# Fitting a Minibinder to a DinB-like Protein

How can a small helical protein cover a surface where oily methionines, leucines and aromatic rings lie beside charged arginines? Burying hydrocarbon is favorable, but taking water away from a charge has a price. That is the problem posed by our target, a DinB-like domain-containing protein from unclassified Chloroflexota.

Target sequence: MNEVLGHLIESEKRGFFGRITRTIEQDRPIEEPWDQIAVARERRDCERMVMSLFMEWMGLRRRSLELVRSLTPGQLERACVHGKVGELRVKGLLHEWVHHDRNHTRQLLANVQARVWPHMANSQKFVGE

Starting binder: MSEEEREELLESYLEFSLSLIEIEVISPEFGEEGREYFALRFQPRAERLRRLFERLREENDFDEEEREEFERFFDFAESLIAEFYDRYLR

Co-folded model of the target and the binder:
């Protein structure tokens, strides 16, 4: 549980909030994938209280939502260049964020119900999608 | 808290948290009707989380440290709920 929460936090922080922030501040910045394994190792989420992780995530979610509210139509059209995906527009990053969050939420709930805790980074097919 | 209570909190919080980004990211694309649809999805998730916190508070004998963390989390969640009610549900 803790490690999955940590992944959701870092994905939002690095993959969405940080990437959108750089994309509205710079002209077509180069965006690289981040090292999920190294970040998880540095976070040590299994050593933390789960309530503290929920609070960290909720705080980050508030900041992310404030950023979204601030975006102008012109900013939504700005783009970055991802080394593996190519051009990503801010409005596309927002939709990917919602999709990513929906998928992980369903994966977490399915794993809890099945009493199975696989490696959450695997491409596990979601039940009912 | 029992394992079942933690799982219930996880489920309730995840659904609540998802509803926040659905309102802010998706609802603007569908005009007033879309905003109303997503606000109506938010409301029951927020109320479920509130009721869950009340039940957990009543059913658990928290020590001082546990109570401080629980109440901080509830206060933070309540702040977000109130903000979204003011903005989207009046």
């Amino acid at each position: 549980m803790n490690e999955v929460l940590g992944h959701l936090i870092e994905s939002e922080k690095r993959g969405f909030f940080g990437r959108i922030t750089r994309t509205i501040e710079q002209d077509r910045p180069i965006e690289e994938p981040w090292d999920q394994i190294a970040v998880a190792r540095e976070r040590r989420d299994c050593e933390r209280m789960v309530m503290s992780l929920f609070m960290e995530w909720m705080g980050l979610r508030r900041r992310s939502l404030e950023l979204v509210r601030s975006l102008t139509p012109g900013q939504l059209e700005r783009a970055c260049v991802h080394g593996k995906v190519g051009e990503l527009r801010v409005k596309g990053l927002l939709h990917e964020w919602v999709h990513h969050d929906r998928n992980h939420t369903r994966q977490l709930l399915a794993n809890v119900q099945a009493r199975v805790w696989p490696h959450m980074a695997n491409s596990q097919k979601f039940v009912g999608e | 808290m029992s394992e079942e209570e933690r799982e219930e909190l996880l489920e309730s919080y995840l659904e609540f948290s998802l509803s926040l980004i659905e309102i802010e990211v998706i609802s603007p694309e569908f005009g007033e009707e879309g905003r109303e649809y997503f606000a109506l999805r938010f409301q029951p998730r927020a109320e479920r989380l509130r009721r869950l916190f009340e039940r957990l508070r009543e059913e658990n004998d928290f020590d001082e440290e546990e109570r401080e963390e629980f109440e901080r989390f509830f206060d933070f969640a309540e702040s977000l709920i109130a903000e979204f009610y003011d903005r989207y549900l009046r």

Every structure and outcome here is computed, and none rests on a binding measurement. The 90-residue binder meets the target through helices 1 and 3. Each round mutates the parent, the best design so far. Mutated residues always belong to the binder, and the partners they touch to the target.

## Round 1

Problem: Tyr13 lies against target Phe54, Trp57 and Met58, Glu29 hydrogen-bonds to His95, and Glu83 pairs with Arg62 and Arg69. What follows from Tyr13 to Asp, Glu29 to Lys and Glu83 to Phe?

Solution: Predicted affinity is far lower, and no reliable complex emerges. Putting charge in an oily patch and removing salt bridges could both contribute.

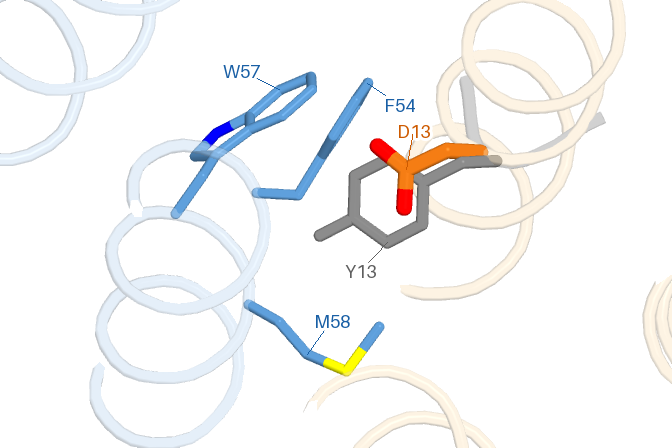
Tyr13 to Asp, overlaid on the parent's pose, with the old side chain gray, the new orange, and target Phe54, Trp57 and Met58 blue. Each close-up shows one of several predicted models, with close polar atoms joined by dashes; some don't hold up in repeat predictions, and the text doesn't count them.

## Round 2

Problem: On helix 1, Glu22 forms a salt bridge with target Arg102, and Glu24 with Arg69. What about Glu22 to Asn with Glu24 to Ile?

Solution: The predicted loss is large, and the binder's placement becomes uncertain. Neutral side chains probably leave both arginines poorly compensated.

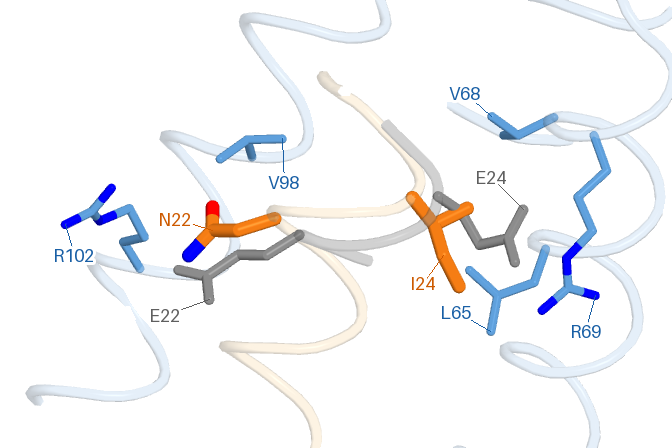
Glu24 to Ile and Glu22 to Asn, with target Arg69 and Arg102.

## Round 3

Problem: Glu29 bonds to target His95, Glu83 bridges Arg62 and Arg69, and Phe84 touches Leu65. How do Glu29 to Leu, Glu83 to Gln and Phe84 to Trp fare?

Solution: Predicted affinity falls steeply, with no dependable docking. Lost polar pairings or the bulkier ring may be responsible.

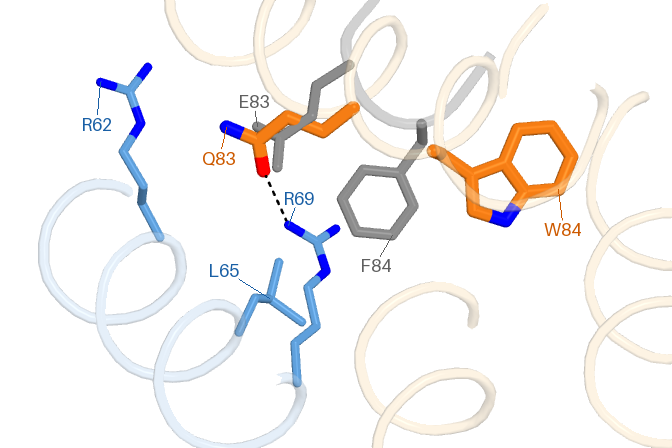
Glu83 to Gln and Phe84 to Trp, with target Arg62, Leu65 and Arg69.

## Round 4

Problem: Leu9 touches target Met51, Leu10 meets Met1 and Phe54, and Glu29 bonds to His95. What do Leu9 to His, Leu10 to Pro and Glu29 to Leu bring?

Solution: They bring a large predicted loss and no trustworthy pose. Proline, which disrupts helices, is a plausible but unproven cause.

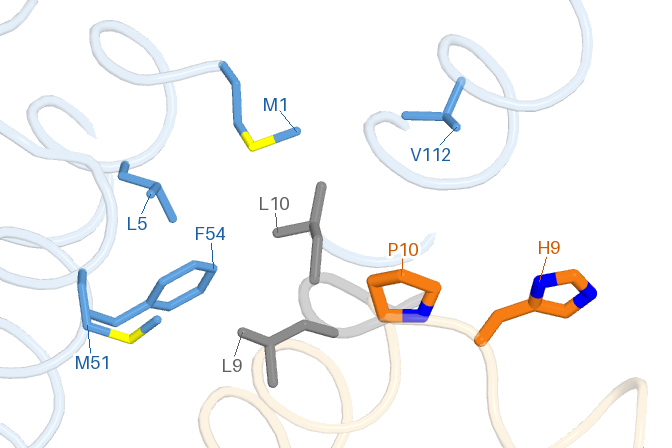
Leu10 to Pro and Leu9 to His, overlaid on the parent's pose near target Met1, Met51 and Phe54.

## Round 5

Problem: Glu24 reaches target Leu65 and Arg69, while Leu80 on helix 3 covers Met58 and Arg62. What happens with Glu24 to Asp and Leu80 to Gln?

Solution: Predicted affinity is lower. Asp24 keeps the salt bridge but loses Leu65, and Gln80 only grazes the target. Reduced nonpolar contact is the likely cost.

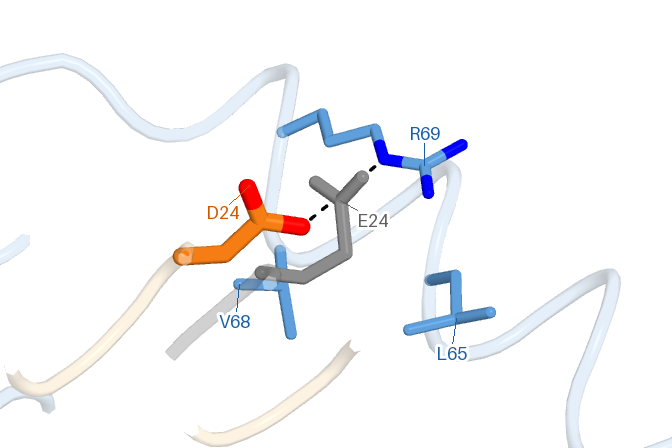
Glu24 to Asp, with target Leu65, Val68 and Arg69.

## Round 6

Problem: Leu20 on helix 1 rests against target Leu65. What does Leu20 to Ala do alone?

Solution: It gives a predicted loss. Alanine still touches Leu65, but its lone methyl group presumably fills the space less well.

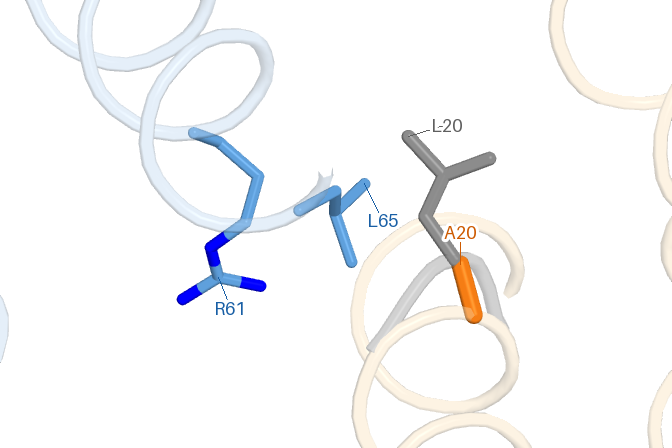
Leu20 to Ala, with target Arg61 and Leu65.

## Round 7

Problem: Phe76 on helix 3 lies across target Met58, Gly59 and Arg62. What does Phe76 to Glu do alone?

Solution: Predicted affinity is higher, and this becomes the parent. Glu76 still touches Met58 and adds a salt bridge and a backbone hydrogen bond with Arg62. Pairing that charge apparently outweighs losing the ring.

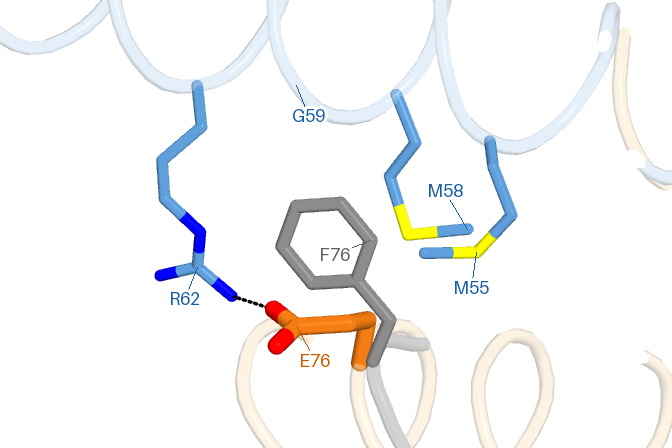
Phe76 to Glu, with target Met58, Gly59 and Arg62.

## Round 8

Problem: Arg6 touches target Met1 and Val50, Glu24 pairs with Arg69, and Ile26 meets Val98. How do Arg6 to Leu, Glu24 to Phe and Ile26 to Thr fare?

Solution: The result is a predicted loss. The binder shifts, Leu6 keeps only Met1, and Thr26 has no lasting partner. Phe24 lies against Val68 and Arg69, which may not repay the missing salt bridge.

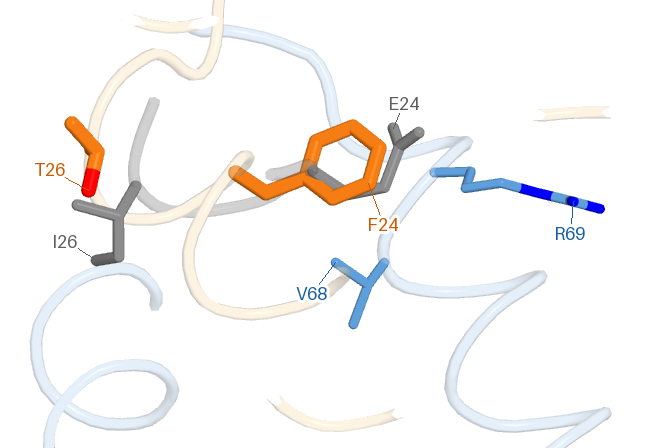
Glu24 to Phe and Ile26 to Thr, with target Val68 and Arg69 and the parent overlaid on the new pose.

## Round 9

Problem: Leu20 meets target Leu65, Arg72 brushes Met55, and Ser79 hydrogen-bonds to Arg62. What follows from Leu20 to Ile, Arg72 to Trp and Ser79 to Trp?

Solution: Predicted affinity is much lower, and the binder cannot be placed reliably. Two tryptophans might crowd helix 3 against the target.

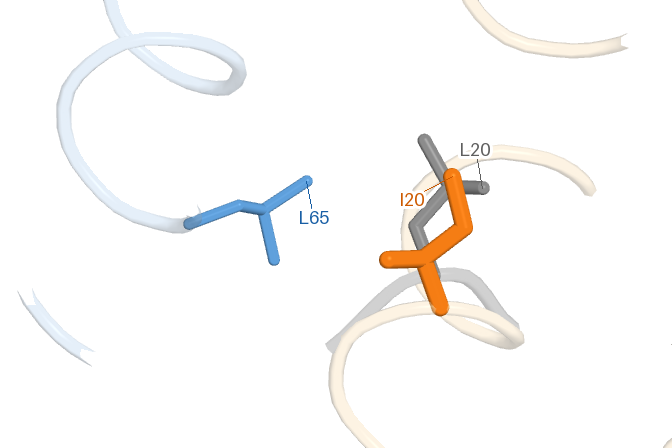
Leu20 to Ile, overlaid on the parent's pose beside target Leu65.

## Round 10

Problem: Arg72 skims target Met55, and Phe84 rests on Leu65. What about Arg72 to Glu with Phe84 to Ile?

Solution: Predicted affinity drops. Glu72 settles against Met55, but Ile84 leaves Leu65 and scarcely reaches Arg69, suggesting that the ring's reach matters.

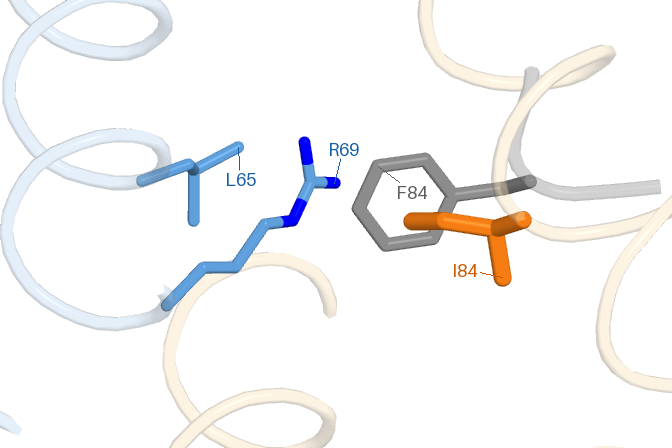
Phe84 to Ile, with target Leu65 and Arg69.

## Round 11

Problem: Ile21 sits among target Arg61, Trp97, Val98 and Asp101, while Glu69 touches Met49 and hydrogen-bonds to Ser52. What do Ile21 to Leu and Glu69 to Leu bring?

Solution: They bring a predicted gain, and both carry forward. Leu21 keeps its partners except Asp101, and Leu69 contacts Met49 and Met51. Leucine suits both methionine neighbors and helical backbones, so either mutation could help.

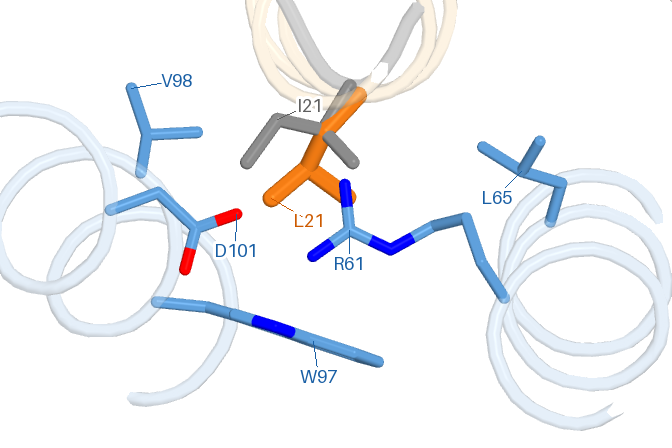
Ile21 to Leu, with target Arg61, Trp97, Val98 and Asp101.

## Round 12

Problem: Glu7 touches target Met1 and pairs with Arg115, while Glu29 bonds to His95. What happens with Glu7 to Met and Glu29 to Met?

Solution: Predicted affinity is lower. Met7 retains only Met1, and Met29 finds no steady partner. Either lost polar interaction could explain it.

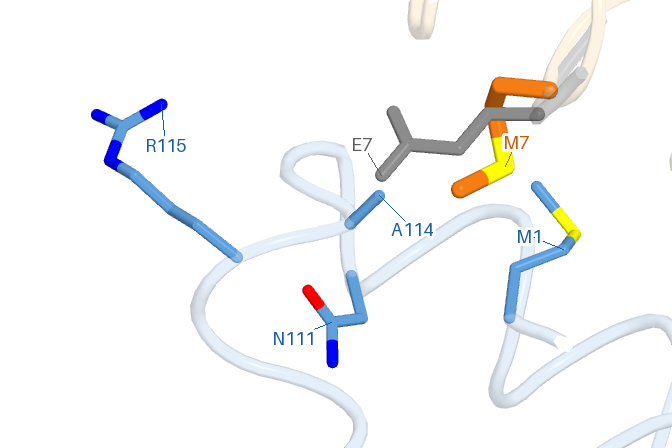
Glu7 to Met, with target Met1 and Arg115.

## Round 13

Problem: Glu7 meets target Met1 and Arg115, Glu11 touches Leu109, and Pro28 has no regular partner. How do Glu7 to Met, Glu11 to Asp and Pro28 to Val fare?

Solution: Predicted affinity is higher, and all three enter the parent. Met7 keeps Met1, Asp11 only brushes Leu109, and Val28 reaches Leu71. Valine may help through that contact or by easing the helix. Because Met7 is tolerated here, suspicion for round 12 shifts toward losing Glu29.

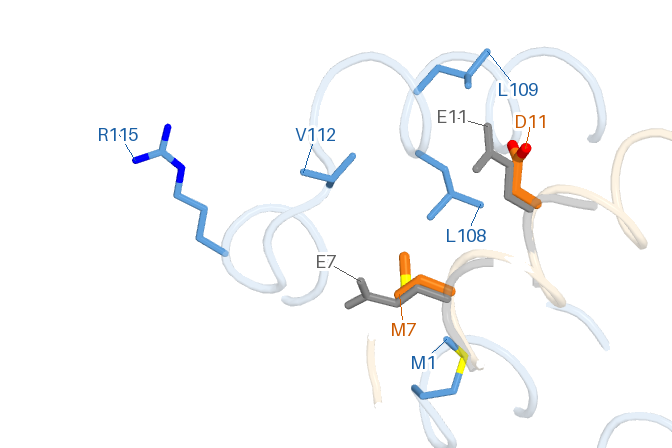
Glu7 to Met and Glu11 to Asp, with target Met1, Leu109 and Arg115.

## Round 14

Problem: Leu18 touches target Val98, Asp101 and Arg102; Leu69 meets Met49 and Met51; Leu80 covers Met58 and Arg62. What follows from Leu18 to Val, Leu69 to Ile and Leu80 to Ser?

Solution: A large predicted loss follows. Val18 keeps only Asp101, while Ile69 and Ser80 hardly reach the target. Leucine's length and shape probably fit better.

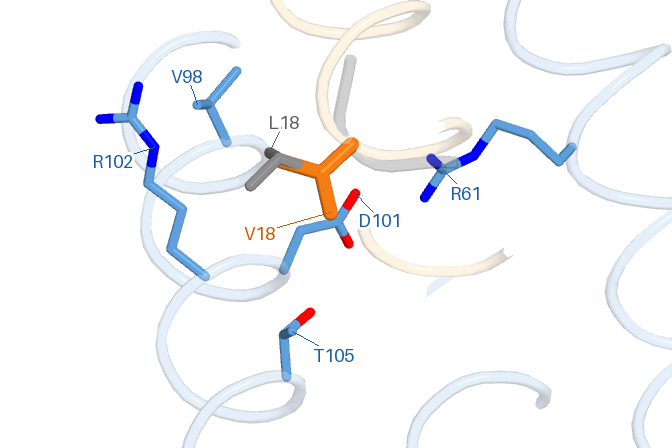
Leu18 to Val, with target Val98, Asp101 and Arg102.

## Round 15

Problem: Leu20 touches target Leu65, Glu58 on helix 2 makes no steady contact, and Phe73 spans Met51, Phe54, Met55 and Met58. What about Leu20 to Ala, Glu58 to Arg and Phe73 to Leu?

Solution: Predicted affinity is far lower. Ala20 keeps Leu65, Arg58 remains unengaged, and Leu73 loses target Met58. Removing the ring may compound the cost of Ala20 seen in round 6.

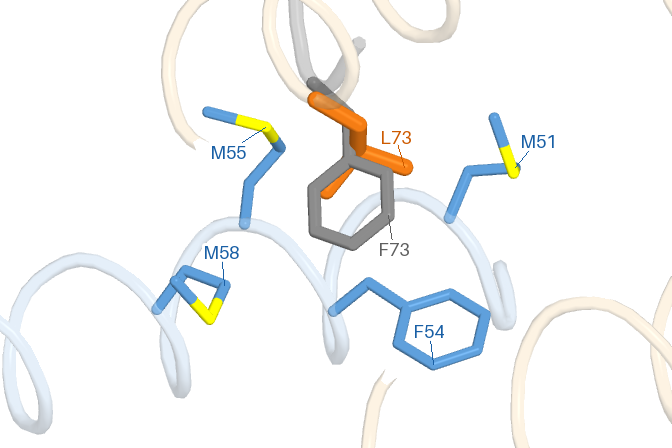
Phe73 to Leu, with target Met51, Phe54, Met55 and Met58.

## Round 16

Problem: Glu83 on helix 3 forms a salt bridge with target Arg62. What does Glu83 to Lys do alone?

Solution: This single mutation causes a large predicted loss. The bridge disappears and Lys83 merely grazes Glu66, probably repelled by the nearby arginine.

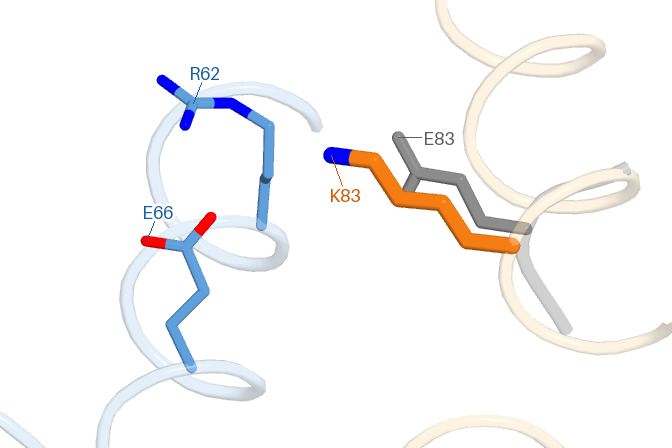
Glu83 to Lys, with target Arg62 and Glu66.

## What the target wants

The best design comes from round 13, with far higher predicted affinity than the start. It carries Glu7 to Met, Glu11 to Asp, Ile21 to Leu, Pro28 to Val, Glu69 to Leu and Phe76 to Glu.

Final binder: MSEEERMELLDSYLEFSLSLLEIEVISVEFGEEGREYFALRFQPRAERLRRLFERLREENDFDEEERELFERFFDEAESLIAEFYDRYLR

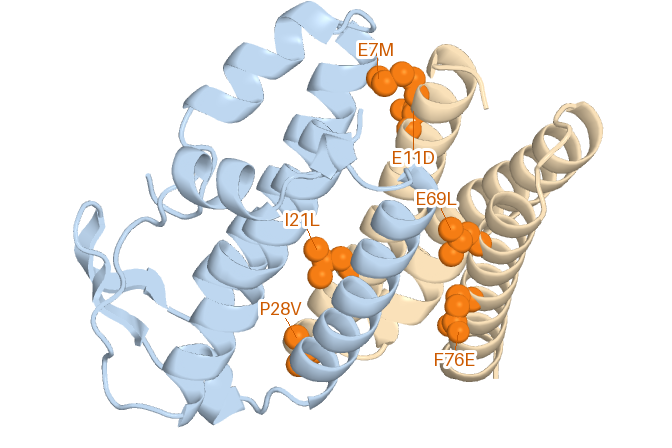
The final complex, with the target pale blue, the binder pale orange and mutated side chains as orange spheres.

The predictions favor substantial nonpolar side chains along helices 1 and 3. Binder Leu10, Tyr13, Leu69, Phe73 and Leu80 cover the methionine-rich patch around target Phe54. Binder Leu18 and Leu21 meet target Val98, while Leu20 and Phe84 cover target Leu65. Of these, only Leu20 is tested alone.

They also favor glutamates facing the target's arginines. The clearest cases are binder Glu76 and Glu83 at Arg62. Combined mutations suggest keeping Glu22 at Arg102 and Glu24 at Arg69, along with Glu29 at His95.

The changes to avoid, by these predictions, are reversing or removing the charges at those five positions, shrinking the nonpolar anchors or making them polar, and probably putting proline into helix 1.